The site on this Fic/DOC family protein from Methanomethylovorans poses a mixed chemical problem. Its largely helical surface sets leucines, isoleucines and a tyrosine among arginines and glutamates, so a binder has to cover greasy patches while accommodating the charges beside them. The binder here is a nanobody, numbered sequentially along its chain. Every structure and outcome below comes from computation rather than an assay.

Target: MYIVTADNIKDIHDEVIANSGGSPGVLIIGTLEHISFECNRKQRAFVKAAVALHGVVTMHPFFDGNKRTGLAIAYVILRSHGYELQAEEEDIIDFLLQVACYKVDLKGVEEWFRKSTVRA

Starting nanobody: QVQLQESGGGLVQAGGSLRLSCVASGRTLRPLDMVWFRQAPGKERKFVAAIFLSYTNYAESVKGRFTISRDNAKNTVHLQMNSLKPEDTAVYYCHSFDISNFRFYWGKGTQVTVSS

Each step mutates the running best, initially this sequence, and is carried forward only if it improves on it.

Problem: In the binder's CDR3, Arg103 forms a salt bridge with target Glu89, and Phe104 rests on target Leu85. Is R103L/F104I predicted to be favourable or unfavourable for binding?

Solution: Strongly unfavourable. The binder can no longer be placed confidently on the target. A charge pair and an aromatic ring disappear together, so neither loss can be blamed alone.

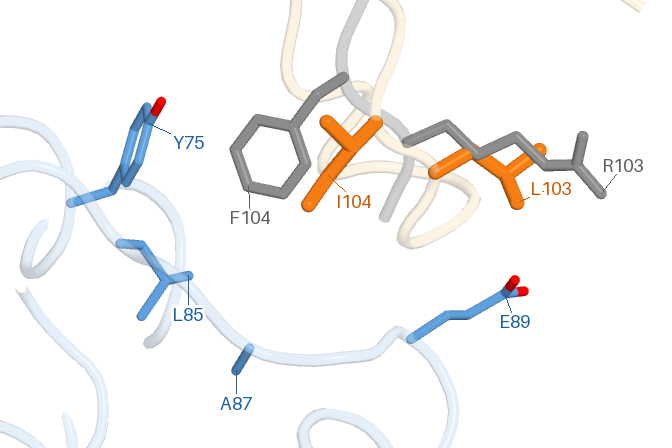
R103L/F104I near target Tyr75, Leu85, Ala87 and Glu89, with old side chains in gray, new ones in orange and target residues in blue. Each close-up shows one of several predicted models, with close polar atoms joined by dashes; some don't hold up in repeat predictions, and the text doesn't count them.

Problem: The next step changes only binder Phe104, the ring against target Leu85. What verdict would you give F104M?

Solution: Unfavourable; predicted binding goes down, and the pose is again uncertain. Methionine is hydrophobic but flexible, which suggests that this patch prefers a rigid, flat ring.

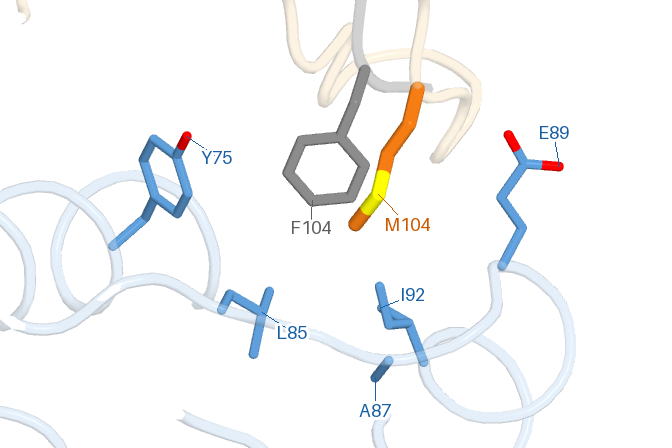
F104M with target Tyr75, Leu85, Ala87, Glu89 and Ile92.

Problem: Binder Asn57, in CDR2, only grazes target Arg79 and Ser80, while binder Arg103 pairs with target Glu89. Could you check whether N57Q/R103K is expected to bind better than the running best?

Solution: Yes, it is predicted to be much the better binder, and both mutations are carried forward. Gln57 hydrogen-bonds to the backbone of target Arg79, Lys103 lies against Glu89 without the salt bridge, and binder Ser100 gains a backbone hydrogen bond to target Arg68. Glutamine's extra reach plausibly helps, but the step does not separate the two mutations.

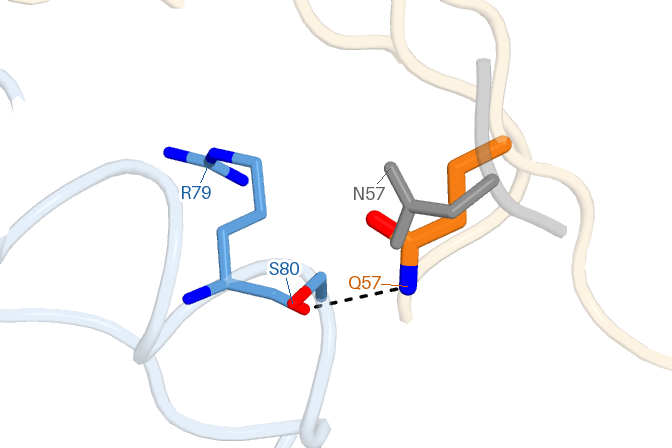
N57Q with target Arg79 and Ser80.

Problem: Binder Ile99, in CDR3, nestles among target Val16, Arg68, Leu71 and Ala72, with a backbone hydrogen bond to Arg68. If I99V were adopted, would it be worth keeping?

Solution: No, modelled binding declines. Val99 retains only Ala72, and binder Lys103 loses contact with target Glu89. Being one carbon shorter, valine probably leaves this hollow underfilled.

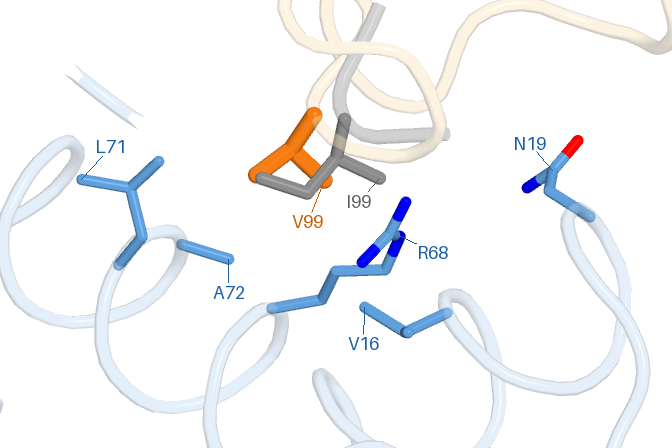
I99V with target Val16, Asn19, Arg68, Leu71 and Ala72.

Problem: Binder Tyr55, in CDR2, lightly brushes target Met1. State whether Y55H is favourable or unfavourable for predicted binding.

Solution: Unfavourable, by a wide margin. His55 settles against target Tyr2, so the contacts do not explain the drop. The smaller, more polar ring may suit this edge of the site less well.

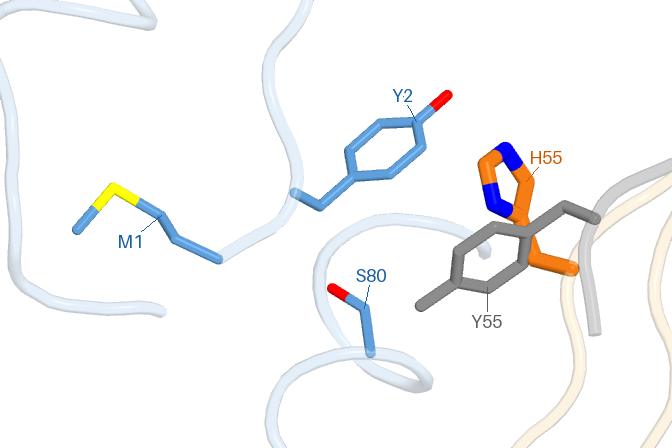
Y55H with target Met1, Tyr2 and Ser80.

Problem: Binder Phe102, in CDR3, occupies a pocket formed by target Arg68, Leu71, Ile92, Ile93 and Leu96. What is your verdict on F102W?

Solution: Unfavourable; computed binding falls sharply. Trp102 keeps those neighbours and adds target Glu89, but binder Ile99 loses target Leu71 and binder Lys103 loses Glu89. The larger ring system seems to fit only by displacing the surrounding loop.

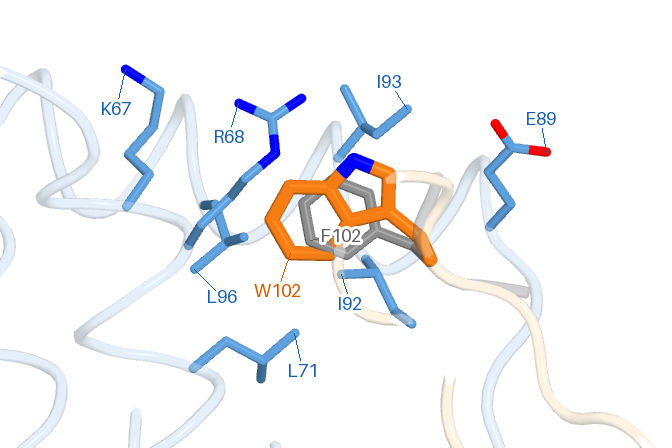
F102W with target Lys67, Arg68, Leu71, Glu89, Ile92, Ile93 and Leu96.

Problem: This step puts an aliphatic side chain in the same pocket, in place of binder Phe102. Is the F102L version a better binder than the running best in the prediction?

Solution: No, it is predicted to be far poorer. Leu102 touches target Glu89, Ile92 and Ile93 but misses Arg68, Leu71 and Leu96, and binder Ile99 also leaves Leu71. Leucine appears too small to span the pocket.

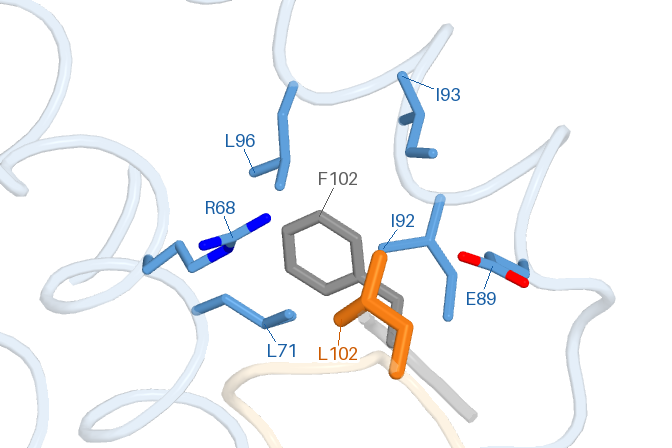
F102L with target Arg68, Leu71, Glu89, Ile92, Ile93 and Leu96.

Problem: Binder Leu29, in CDR1, has no consistent target contact, while binder Ile99 sits among target Val16, Arg68, Leu71 and Ala72. Would L29R/I99V be worth keeping?

Solution: No, expected binding declines. Arg29 merely skims target Ala18 and Asn19, and Val99 again holds only Ala72. I99V is a setback by itself, and the arginine does not rescue it.

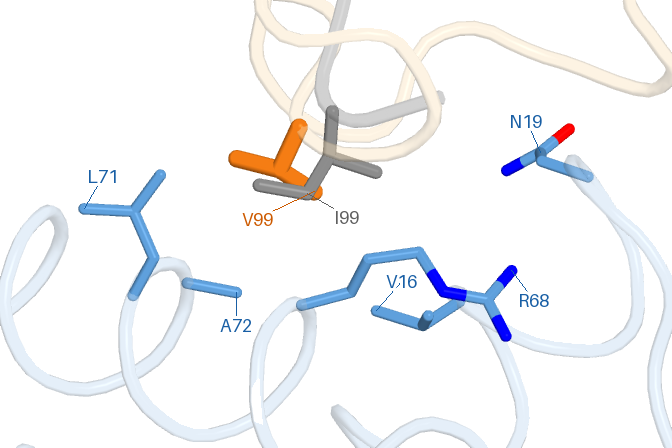
I99V with target Val16, Asn19, Arg68, Leu71 and Ala72.

Problem: Binder Val35, at the end of CDR1, lies against target Arg79. Is V35Y favourable or unfavourable?

Solution: Strongly unfavourable for predicted binding, with no reliable placement of the binder. A likely reason is that a tyrosine ring cannot fit where a compact valine already meets the target.

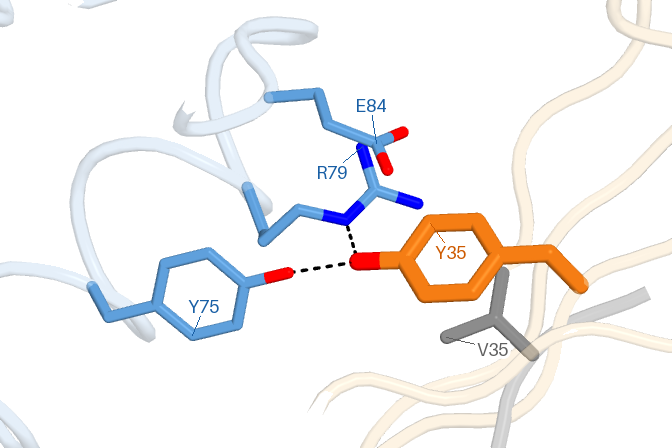
V35Y with target Tyr75, Arg79 and Glu84.

Problem: Binder His95, at the base of CDR3, makes glancing contact with target Tyr75, Arg79 and Glu84, and binder Phe102 fills its pocket beside target Leu71. What verdict would you give H95Y/F102W?

Solution: Unfavourable; modelled binding goes far down. Tyr95 presses against target Tyr75 and Arg79, and Trp102 trades target Ile93 for Glu89. Binder Phe104 and Trp106 gain contacts, while binder Phe37 and Lys103 lose theirs and the Ser100 hydrogen bond disappears. F102W alone is already very costly, so the effect of H95Y remains unclear.

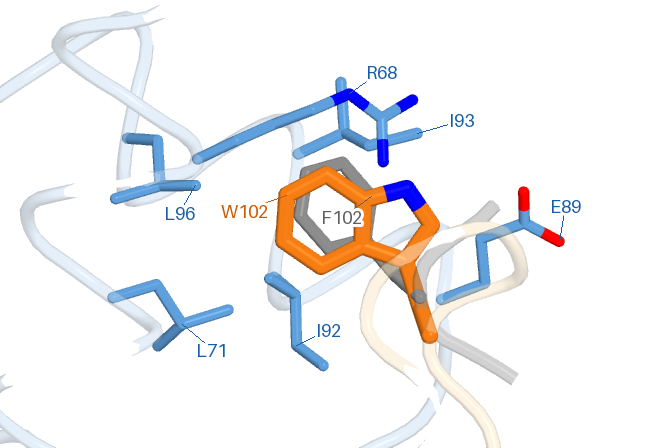
F102W with target Arg68, Leu71, Glu89, Ile92, Ile93 and Leu96.

Problem: Binder Gln57 hydrogen-bonds to the backbone of target Arg79. Please check whether Q57H is expected to outdo the running best.

Solution: No, it is predicted to be a poorer binder. His57 leans on target Arg79 and Ser80 without the hydrogen bond. The flexible amide probably reaches the backbone in a way the stiffer ring cannot.

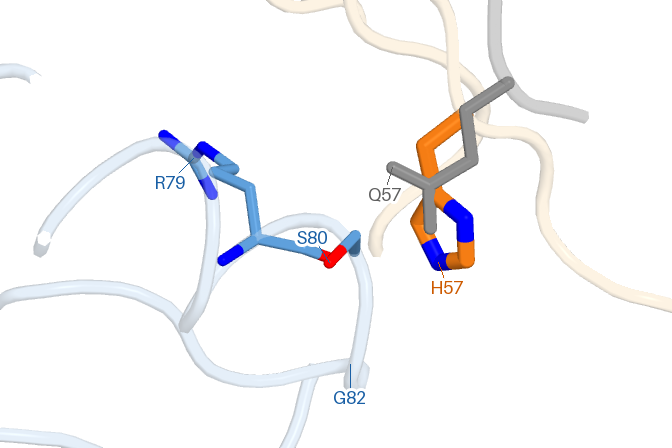
Q57H with target Arg79, Ser80 and Gly82.

Problem: Binder Arg30, in CDR1, makes a salt bridge with target Glu15 and a backbone hydrogen bond to target Asn19. If R30N were adopted, should it stay?

Solution: No, computed binding declines. Asn30 still touches Asn19, but both polar links are gone. A short, neutral side chain seems unable to replace arginine's reach and charge.

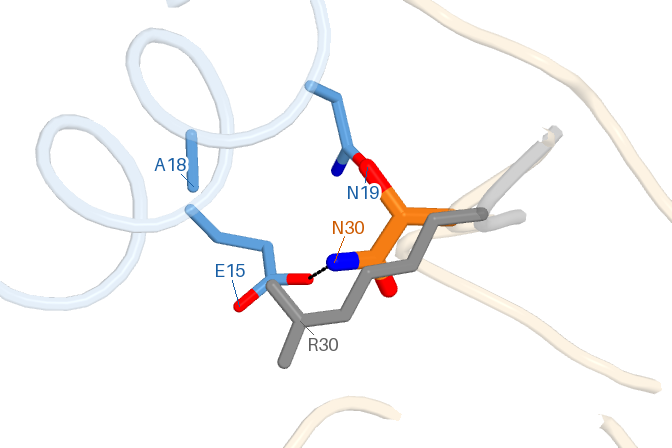
R30N with target Glu15, Ala18 and Asn19.

Problem: Binder Asp33, in CDR1, rests against target Tyr75 and forms a salt bridge with target Arg79. State whether D33S is favourable or unfavourable.

Solution: Favourable for predicted binding, and it joins the running best. Ser33 gives up the salt bridge and only brushes Tyr75, but binder Phe47, Phe52 and Tyr55 now meet target Arg79, Tyr75 and Tyr2, respectively. A small, neutral residue may let these rings settle closer, while avoiding the cost of stripping water from a carboxylate.

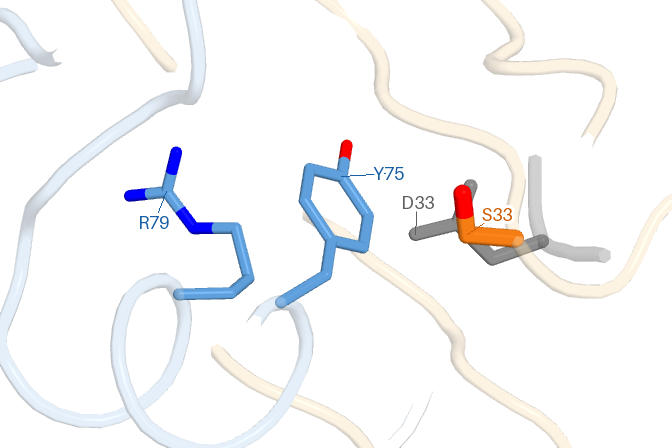
D33S with target Tyr75 and Arg79.

Problem: Binder Pro31, in CDR1, makes no lasting target contact, and binder Lys103 lies against target Glu89. How would you judge P31K/K103D?

Solution: Unfavourable; predicted binding drops steeply and no trustworthy pose emerges. Asp103 would put a negative charge beside Glu89, and losing the proline could loosen CDR1. Either or both may be responsible.

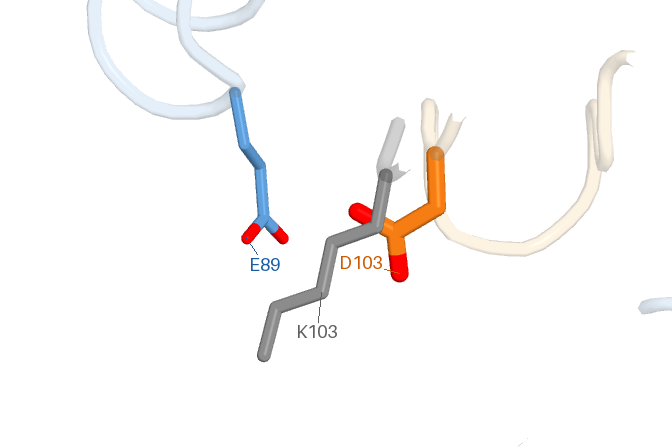
K103D with target Glu89.

Problem: Binder Gln57 bonds to the backbone of target Arg79 and touches Ser80, while binder Phe102 contacts target Arg68, Leu71, Glu89, Ile92, Ile93 and Leu96. Is the Q57T/F102L version expected to bind better than the running best?

Solution: No, it is predicted to be much poorer, and its position on the target is unresolved. F102L alone causes a large drop in an earlier step and could account for this one. Threonine may also be too short to reach the target backbone, but it is not tested separately.

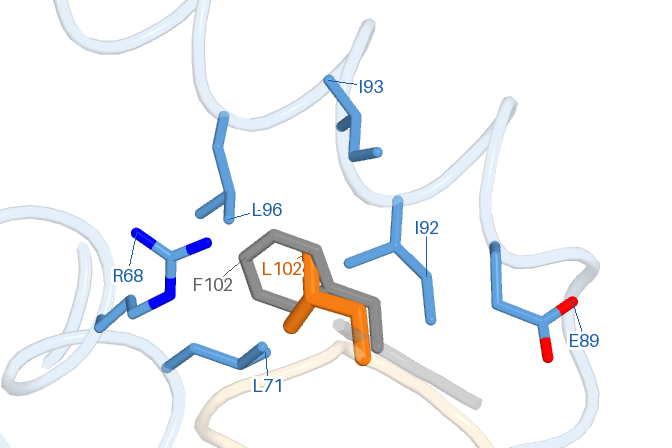
F102L with target Arg68, Leu71, Glu89, Ile92, Ile93 and Leu96.

Problem: In the running best, binder Leu29 just grazes target Asn19. Would L29R on its own be worth keeping?

Solution: No, modelled binding declines. Arg29 lies along target Asn19 and Ser20, but binder Phe52 loses target Tyr75, and binder Tyr55 loses target Tyr2 and Ser80. The new contact at the rim may shift the binder at the expense of CDR2.

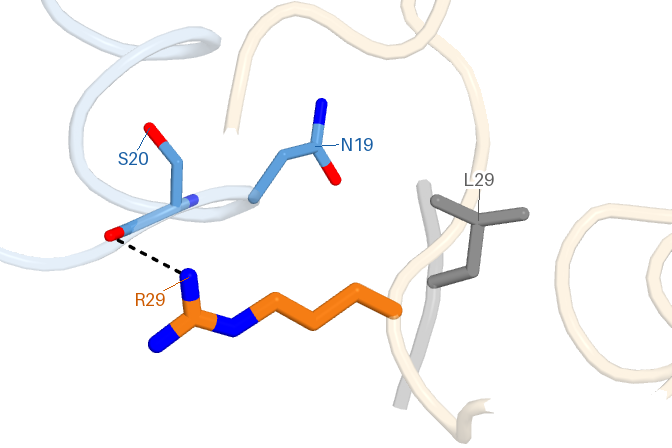
L29R with target Asn19 and Ser20.

Problem: Binder Phe102 sits among target Arg68, Leu71, Glu89, Ile92, Ile93 and Leu96. Is F102Y favourable or unfavourable?

Solution: Favourable for computed binding, so it is carried forward. Tyr102 has the same neighbours, and binder Ile99 loses its backbone hydrogen bond to target Arg68, so the contacts do not account for the gain. Tyrosine preserves the ring size that tryptophan and leucine change, and its hydroxyl may suit the pocket's charged rim.

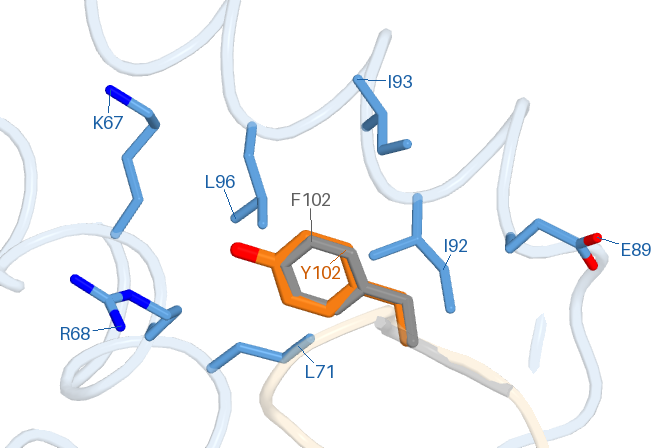
F102Y with target Lys67, Arg68, Leu71, Glu89, Ile92, Ile93 and Leu96.

Problem: Binder Ser100, in CDR3, sits against target Ser20. What verdict would you give S100L?

Solution: Unfavourable; expected binding goes far down. Leu100 keeps Ser20 and makes a backbone hydrogen bond to target Arg68, but contacts elsewhere are reshuffled. Binder Leu32 moves from target Glu15 to Ala72, and binder Ala50 and Phe52 lose target Arg79 and Tyr75, although binder Ser33 and Tyr55 gain links to target Tyr75 and Met1. Extra bulk at this polar spot probably nudges the binder into a less suitable position.

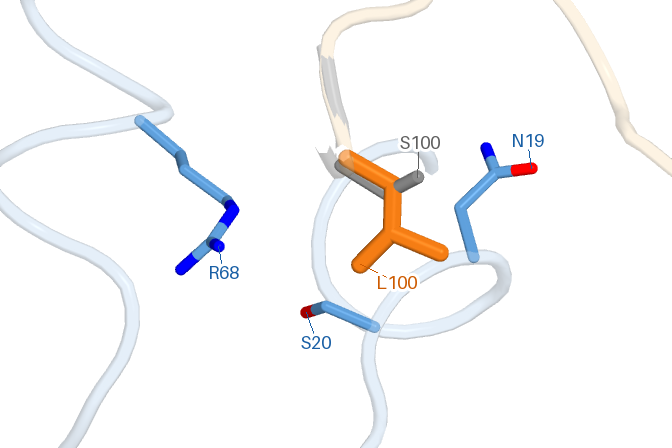
S100L with target Asn19, Ser20 and Arg68.

The best design overall carries D33S/N57Q/F102Y/R103K. It is predicted to bind far better than the starting nanobody, with a confidently modelled interface.

Final nanobody: QVQLQESGGGLVQAGGSLRLSCVASGRTLRPLSMVWFRQAPGKERKFVAAIFLSYTQYAESVKGRFTISRDNAKNTVHLQMNSLKPEDTAVYYCHSFDISNYKFYWGKGTQVTVSS

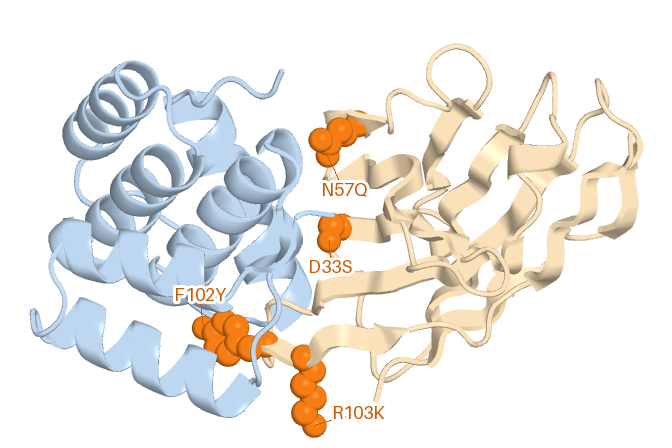
The whole final complex, with the target in pale blue, the binder in pale orange and the side chains that differ from the start as orange spheres.

The predictions favour a hydrophobic CDR3 closely matched to this surface. Binder position 102 wants a single aromatic ring, preferably tyrosine, in the pocket between target Arg68, Leu71, Ile92, Ile93 and Leu96. Isoleucine is preferred at 99, against target Leu71 and Ala72, and phenylalanine at 104, against target Leu85. Binder Phe97 and Phe52, never varied, cover target Tyr75 and its neighbours.

Around this core, the favoured binder has arginine at 30 for target Glu15, glutamine at 57 for the backbone of target Arg79 and Ser80, and tyrosine at 55 near target Tyr2. Position 103 holds lysine beside target Glu89, though it is only ever changed alongside another residue. Small side chains are favoured at binder positions 33, 35 and 100.

The predictions argue against adding bulk at 35 or 100, trimming 99, resizing the ring at 102, or placing arginine at 29. They also caution against valuing any contact in isolation, since here a salt bridge can be given up with a net gain, and a new contact can come with losses elsewhere in the interface.